# Questions on a zinc-finger domain and its two-helix minibinder

A loop tryptophan is the landmark of this site: a broad aromatic side chain that gives a binder both a flat greasy face and a polar ring nitrogen. It belongs to the zinc-finger domain of a transposase of the IS204/IS1001/IS1096/IS1165 type from a Syntrophobacterales bacterium.

Target sequence: MQLKTILNRVQKHSSFVYTDVRFVEGDPDEIEIDIRPRRGSRATCSGCGRRGASYDTLPARRFQFVPLWGILVFFVYPMRRVDCRRCGVTVEQVPWAEGKSPITTSYAWFLAG

That tryptophan is Trp69. Near it lie greasy strand residues (Tyr18, Val21, Phe23, Ile31, Ile33, Phe75), an early helix (Leu3 to Gln11) and a late helix (Pro102 to Ala112). Acidic Glu25 and Asp29 sit in loops to one side. The binder is a 69-residue minibinder, two helices joined by a loop.

Starting binder: MSFSEEIIELLEELREEMQELQEDFKEFLRENRRKGKKYSKEVKEAILSYVLEFIQMLELFAMLMEALQ

The structures and the verdicts on binding are all computed, and no experiment stands behind them. Each mutant below is compared with the incumbent, the best design so far, and replaces it only if predicted to bind better.

1. Does the trio Ile47 to Val, Gln56 to Gly and Ala62 to Trp, all on helix 2, make this binder a better binder? No, a worse one is predicted, and the starting design remains the incumbent. The contacts hardly explain it: Val47 still meets the target's Phe23, and Trp62 keeps Pro102 and the backbone hydrogen bond to Ser106. Position 56 has only faint contacts before and after. Glycine loosens helices, which may contribute, but the three substitutions cannot be separated.

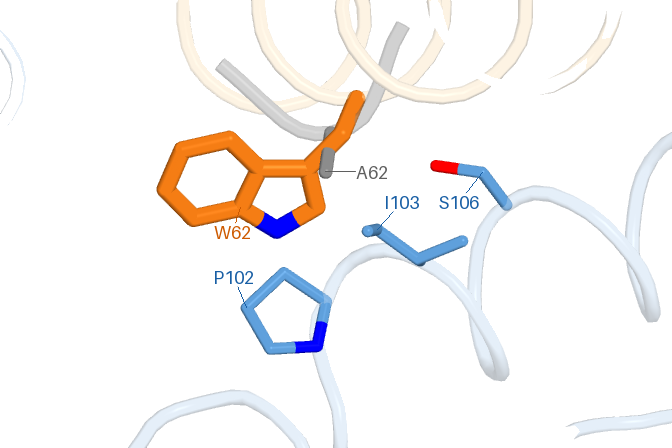
Ala62 to Trp, old side chain gray and new one orange, with target residues Pro102, Ile103 and Ser106 in blue. Each close-up shows one of several predicted models, with close polar atoms joined by dashes; the description keeps to bonds found in a majority of the models.

2. How would binding to the target shift if the binder took on Leu14 to Lys and Arg15 to Gly on helix 1, with Ala62 to Leu on helix 2? It would likely weaken, by a large margin, so the incumbent stays. Leu14 touches the target's Leu3, and Lys14 finds no lasting partner. Gly15 loses Arg15's hydrogen bonds to the backbone of Phe110 and Gly113. Leu62 trades Pro102 for Ser106 and Trp109. The whole binder shifts, and Met18 and Gln19 leave Phe110. Losing the arginine's long polar side chain is a plausible part of the cause, though not an isolated one.

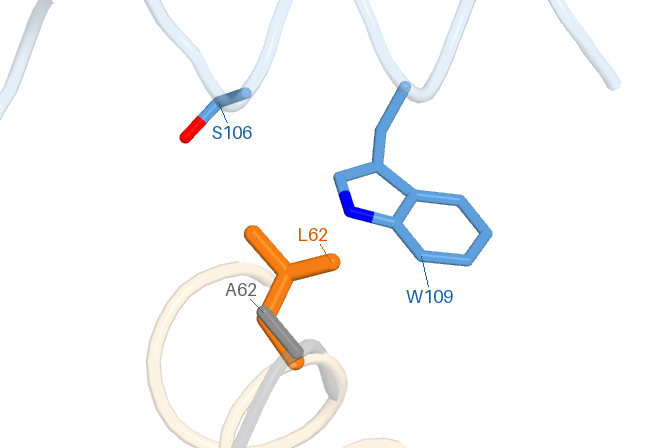
Ala62 to Leu, with the old binder laid onto the new pose and target residues Ser106 and Trp109 drawn.

3. Is binding gained or reduced with Arg34 to Asp in the loop plus Leu48 to His and Leu52 to Ile on helix 2? Reduced, and greatly, by the prediction; the incumbent is kept. Arg34 has a slight contact with the target's Asp29, which Asp34 loses. His48 gives up Ile31 and gains Arg22, while Ile52 holds all of Leu52's neighbors: Tyr18, Val21 and Ile33. A likely contributor is the negative charge newly placed near Asp29, since like charges repel.

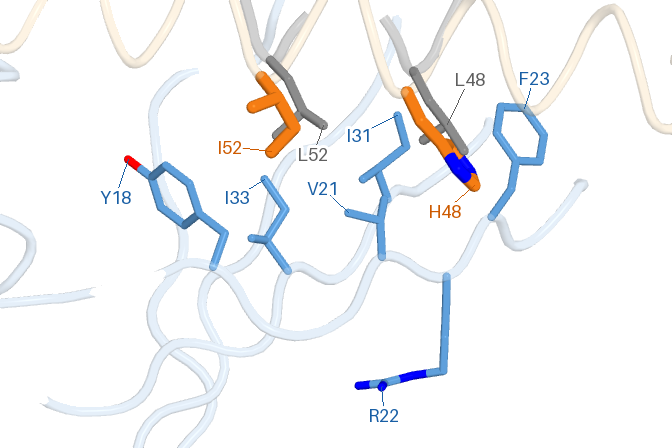
Leu48 to His and Leu52 to Ile, with target residues Tyr18, Val21, Arg22, Phe23, Ile31 and Ile33.

4. Is the Leu60 to Asn mutant a stronger or weaker binder than the incumbent? Neither; it is predicted to be about on par, and the incumbent stays. On helix 2, Leu60 rests against the target's Ile6 and Leu7, and the polar Asn60 keeps neither. Elsewhere the binder's Ile7 picks up Ile6 and Glu59 meets Tyr18, while Leu14 loses Leu3 and Leu52 loses Tyr18. Those gains may offset the losses.

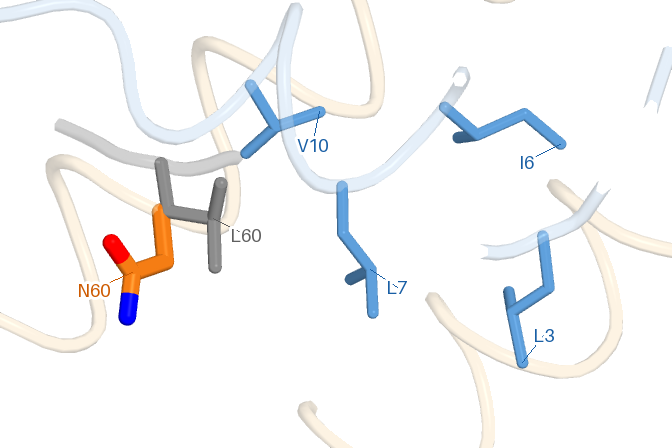
Leu60 to Asn, with target residues Leu3, Ile6, Leu7 and Val10.

5. What is the expected binding outcome of Phe54 to Val? Probably much diminished binding, and the incumbent is unchanged. This helix 2 residue spans Leu68, Tyr107 and Phe110 on the target. Val54 reaches Leu68 and Trp69 but loses the other two aromatic partners. Farther off, Tyr39 drops its backbone hydrogen bond to Glu25, and Leu52 leaves Ile33. As the only substitution, it carries the whole effect: valine is probably too small, and lacks the aromatic ring, to fill this spot.

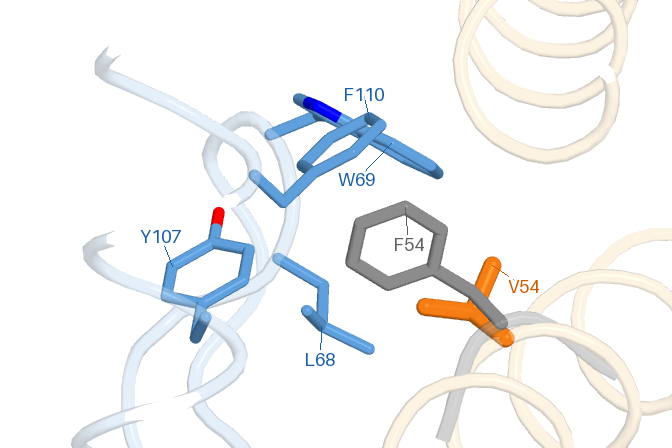
Phe54 to Val, with target residues Leu68, Trp69, Tyr107 and Phe110.

6. Does Leu58 to Phe confer improved recognition of the target? No, recognition is predicted to worsen, and the incumbent holds. Leu58, on helix 2, sits among Phe65, Ile103, Ser106 and Tyr107, and its backbone hydrogen-bonds to Ser106. Phe58 keeps Phe65 and Ser106 but loses the other two contacts and that hydrogen bond. Neighboring Phe54 also leaves Tyr107. The larger ring is probably too bulky for a space that leucine fits.

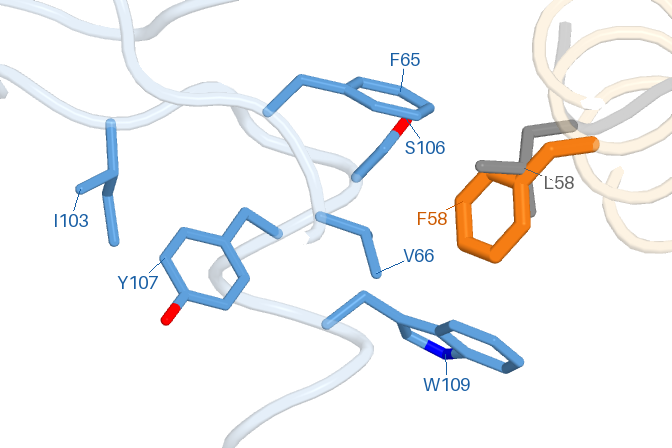
Leu58 to Phe, with target residues Phe65, Val66, Ile103, Ser106, Tyr107 and Trp109.

7. Does combining Glu17 to Ala and Gln22 to Ala on helix 1 with Ile47 to Glu on helix 2 make this binder a better binder? No, a far worse one is predicted, leaving the incumbent in place. In the incumbent, Glu17 lies against the target's Leu3, Gln22 against Trp69 and Phe110, and Ile47 against Phe23. The mutant has no reliable modelled arrangement, so its new contacts cannot be read. A charged glutamate facing greasy Phe23 is one plausible problem, but the trio is not separated.

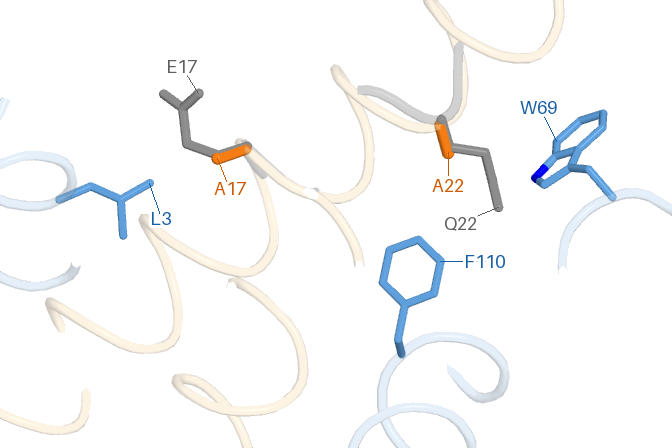
Gln22 to Ala and Glu17 to Ala, with the mutant laid onto the earlier design's pose and target residues Leu3, Trp69 and Phe110 drawn.

8. How would binding shift if the binder took on Ile55 to Leu? It would probably not shift, and the incumbent stays. Ile55, on helix 2, touches the target's Phe75. Leu55 keeps that and adds Phe65 and Leu68, yet the extra contacts bring no predicted gain. The two side chains are equally greasy and equal in size, which fits the even result.

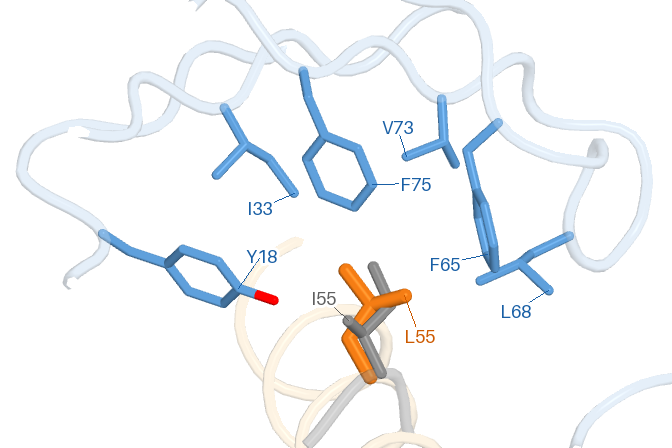
Ile55 to Leu, with target residues Tyr18, Ile33, Phe65, Leu68, Val73 and Phe75.

9. Is binding gained or reduced with Arg15 to Gly and Gln22 to His on helix 1 and Val51 to Leu on helix 2? Reduced, by a large predicted margin, so the incumbent remains. His22 keeps Trp69 and Phe110 and gains a hydrogen bond to Trp69. Leu51 keeps Ile31 and adds Leu68 and Trp69. Gly15, however, loses the hydrogen bonds to the backbone of Phe110 and Gly113. That polar loss is the likeliest reason, though the trio arrived together.

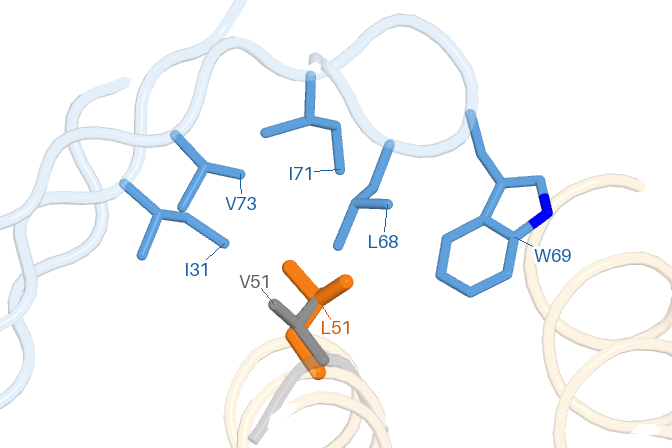
Val51 to Leu, with target residues Ile31, Leu68, Trp69, Ile71 and Val73.

10. Is the Lys26 to Phe mutant a stronger or weaker binder than the incumbent? Neither; the prediction puts them about level, and the incumbent stays. Lys26, late in helix 1, only grazes the target's Trp69, whereas Phe26 rests firmly against it. Meanwhile Ala62 loses its backbone hydrogen bond to Ser106. The new aromatic contact may be offset by that loss.

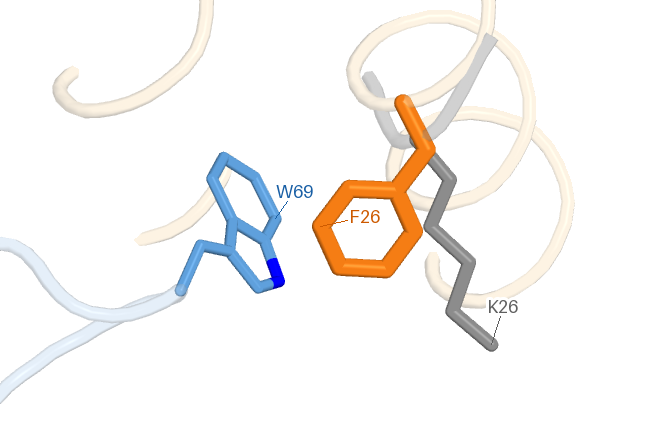
Lys26 to Phe, with target residue Trp69.

11. What is the expected binding outcome of Arg34 to Lys? Probably improved binding, and this mutant becomes the incumbent, so Lys34 is carried forward. Arg34, in the loop between the helices, has only a slight contact with the target's Asp29; Lys34 forms a salt bridge with it. Arg15 also gains contact with Phe110. Pairing opposite charges is a plausible reason, though both side chains are positive and the contacts do not say why lysine pairs better.

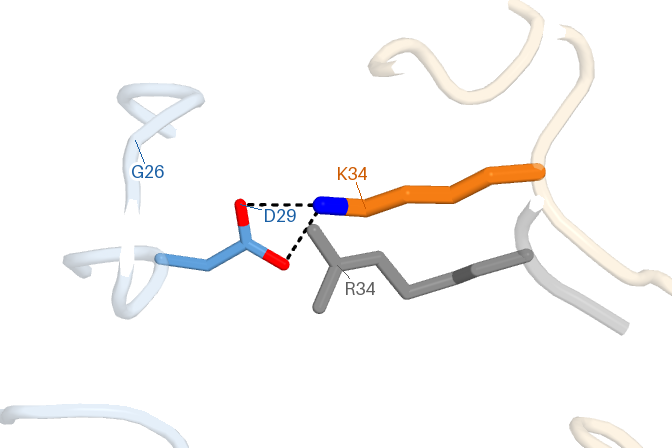
Arg34 to Lys, with target residues Gly26 and Asp29.

12. Does Met63 to Ile confer improved recognition of the target? No; recognition is predicted to be unaffected, and the Lys34 design remains the incumbent. Met63 lies on helix 2 against the target's Val10, and Ile63 keeps that contact. Both side chains are greasy, which probably suffices here.

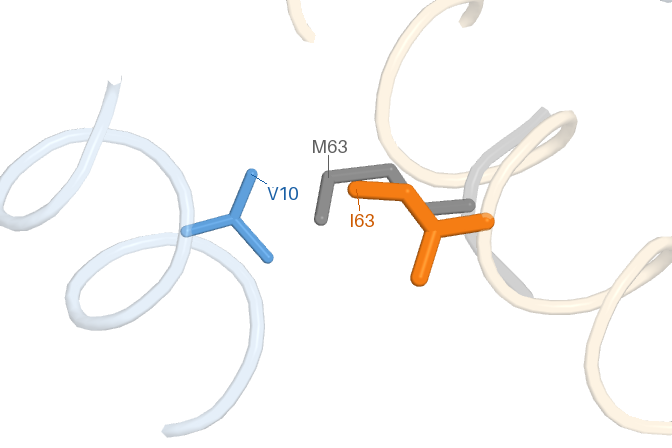
Met63 to Ile, with target residue Val10.

13. Does the trio Gln22 to Glu on helix 1, Lys44 to Tyr and Glu59 to Gly on helix 2 make this binder a better binder? No, a far worse one is predicted, and the incumbent is kept. There, Gln22 hydrogen-bonds to Trp69, Lys44 forms a salt bridge with Glu25 and also touches Phe23, and Glu59 hydrogen-bonds to Tyr18. The mutant's placement is too uncertain to read. Tyrosine cannot supply lysine's positive charge opposite Glu25, a possible but unisolated cause.

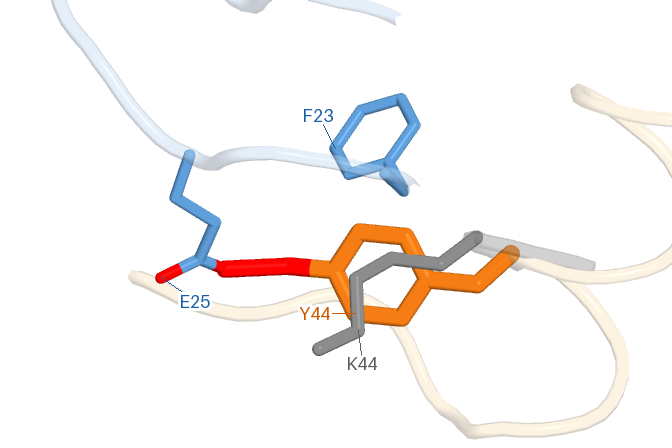
Lys44 to Tyr, with target residues Phe23 and Glu25.

14. How would binding shift if the binder took on Lys44 to Glu, Leu48 to Tyr and Phe54 to Tyr, all on helix 2? It would likely weaken greatly, so the incumbent stands. Lys44 pairs with Glu25, Leu48 sits among Val21, Arg22, Phe23 and Ile31, and Phe54 meets Leu68, Trp69, Tyr107 and Phe110. Again no trustworthy model shows what replaces these contacts. Glu44 would face Glu25 with a like charge, a probable contributor, but the shares are unknown.

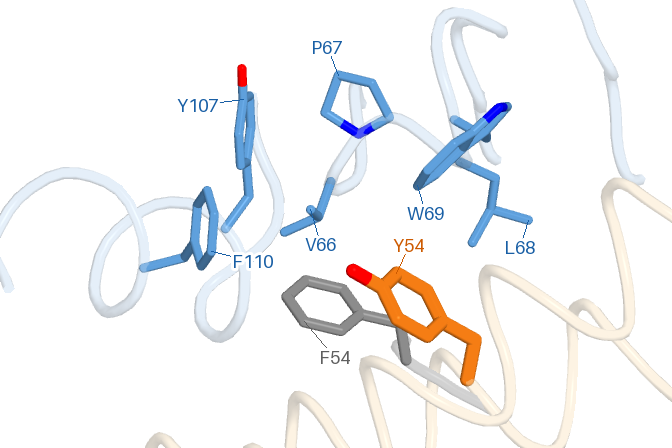
Phe54 to Tyr, with target residues Val66, Pro67, Leu68, Trp69, Tyr107 and Phe110.

15. Is binding gained or reduced with Leu48 to Ala, Glu59 to Ser and Ala67 to Met on helix 2? Gained, by the prediction, and all three join Lys34 in the new incumbent. Ala48 keeps only Val21, losing Arg22, Phe23 and Ile31. Ser59 retains the hydrogen bond to Tyr18 but not Ile103, and Met67 adds a faint touch on Val10. Ile55 gains Tyr18, Ile33 and Phe65. The smaller Ala48 may let the helix settle differently, but no single substitution can claim the gain.

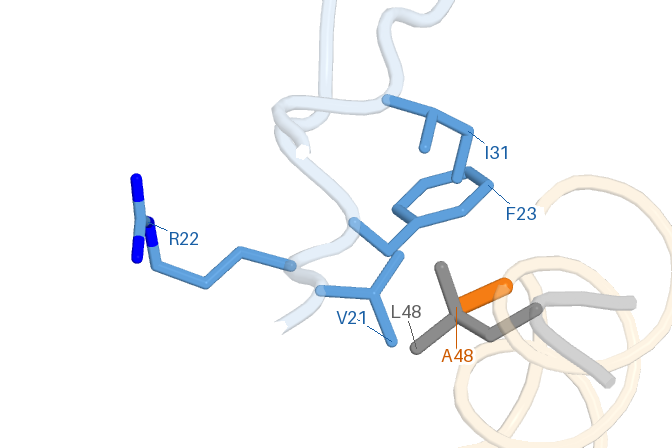
Leu48 to Ala, with target residues Val21, Arg22, Phe23 and Ile31.

16. Is the Met63 to Ile mutant, now built on the new incumbent, a stronger or weaker binder than it? Neither; it is predicted to be about on par, and the incumbent stays. Met63 now touches both Val10 and Ser14, and Ile63 keeps only Val10. Ala62 regains its backbone hydrogen bond to Ser106, which may balance the loss.

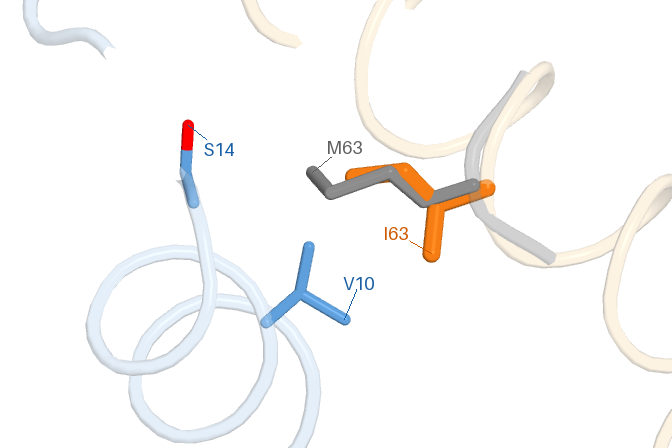
Met63 to Ile, with target residues Val10 and Ser14.

17. What is the expected binding outcome of Gln22 to Glu on helix 1 with Leu60 to Ala and Phe61 to Tyr on helix 2? Probably unchanged binding, so the incumbent is retained. Glu22 keeps the hydrogen bond to Trp69 and the contact with Phe110. Ala60 swaps Leu7 and Gln11 for Val10, and Tyr61 stays against Ser106 and Trp109. Most key contacts survive, which fits the level result.

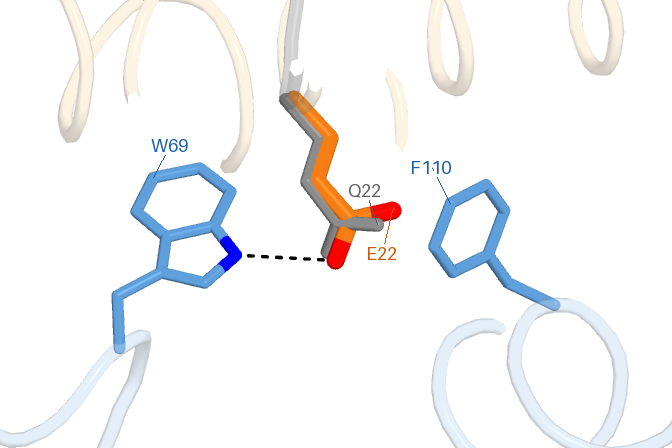
Gln22 to Glu, with target residues Trp69 and Phe110.

18. Does the trio Glu17 to Gly on helix 1, Phe61 to Tyr and Met63 to Ile on helix 2 confer improved recognition of the target? No; recognition is predicted to be unaffected, and the incumbent remains. Glu17 has only a light contact with Leu3, so Gly17 gives up little. Tyr61 keeps Ser106 and Trp109, and Ile63 keeps Val10 but not Ser14. Arg15 exchanges Gly113 for a hydrogen bond to the backbone of Trp109. Tyrosine is still aromatic, which probably preserves the contact with Trp109.

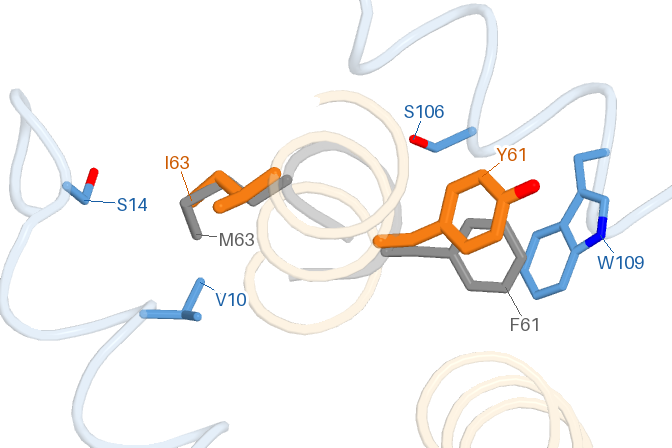
Phe61 to Tyr and Met63 to Ile, with target residues Val10, Ser14, Ser106 and Trp109.

19. Does Ile55 to Val make this binder a better binder? No, it is predicted to be no different, and the incumbent is kept. Val55, on helix 2, still meets Tyr18, Ile33 and Phe75 but loses Phe65 and Leu68. Nearby, Val51 gains Val73. The slightly smaller side chain is still greasy, which probably covers what this position needs.

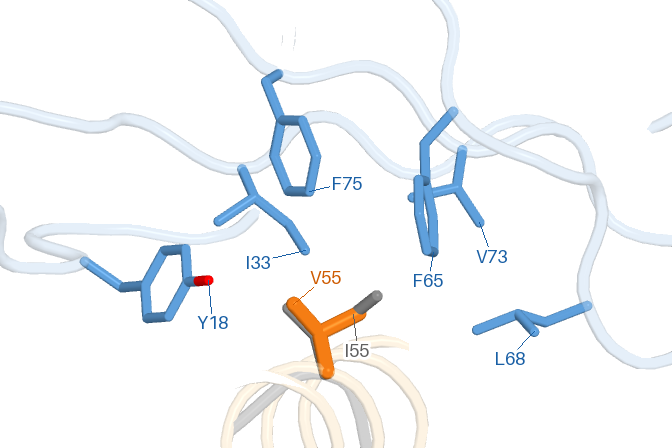
Ile55 to Val, with target residues Tyr18, Ile33, Phe65, Leu68, Val73 and Phe75.

The overall best by prediction is therefore the mutant from question 15, which differs from the start by Lys34, Ala48, Ser59 and Met67.

Final binder: MSFSEEIIELLEELREEMQELQEDFKEFLRENRKKGKKYSKEVKEAIASYVLEFIQMLSLFAMLMEMLQ

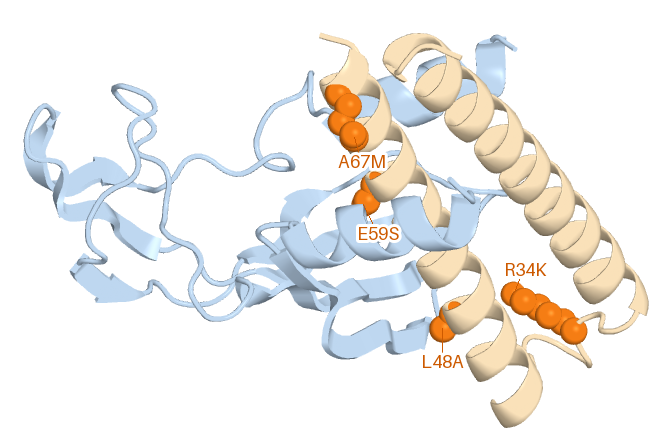
The whole final complex, target pale blue and binder pale orange, with the side chains that differ from the start as orange spheres.

What does this target want from a binder? The predictions favor a greasy second helix with well-placed charges beside it. Position 54 calls for phenylalanine against Leu68, Trp69, Tyr107 and Phe110; valine alone is costly there. Position 58 favors leucine over the bulkier phenylalanine. In the loop, lysine at 34 suits Asp29 better than arginine.

Other lessons are less certain because substitutions came together. Arg15 looks worth keeping, since both mutants with glycine there fall far behind. Lys44 opposite Glu25 also looks valuable, and neither tyrosine nor glutamate appears in a successful mutant. A greasy residue at 47 suits Phe23, while glutamate there is suspect. Alanine at 48 and serine at 59 belong to the best design, but their separate worth is unknown.

Some positions are forgiving: 55 accepts isoleucine, leucine or valine; 63 accepts methionine or isoleucine; 60 tolerates leucine, asparagine or alanine; and 61 takes phenylalanine or tyrosine. At 22, glutamine can probably give way to glutamate, which still hydrogen-bonds to Trp69. Above all, avoid negative charge near Glu25 and Asp29, and avoid shrinking the aromatic at 54. More contacts alone do not promise a better predicted binder.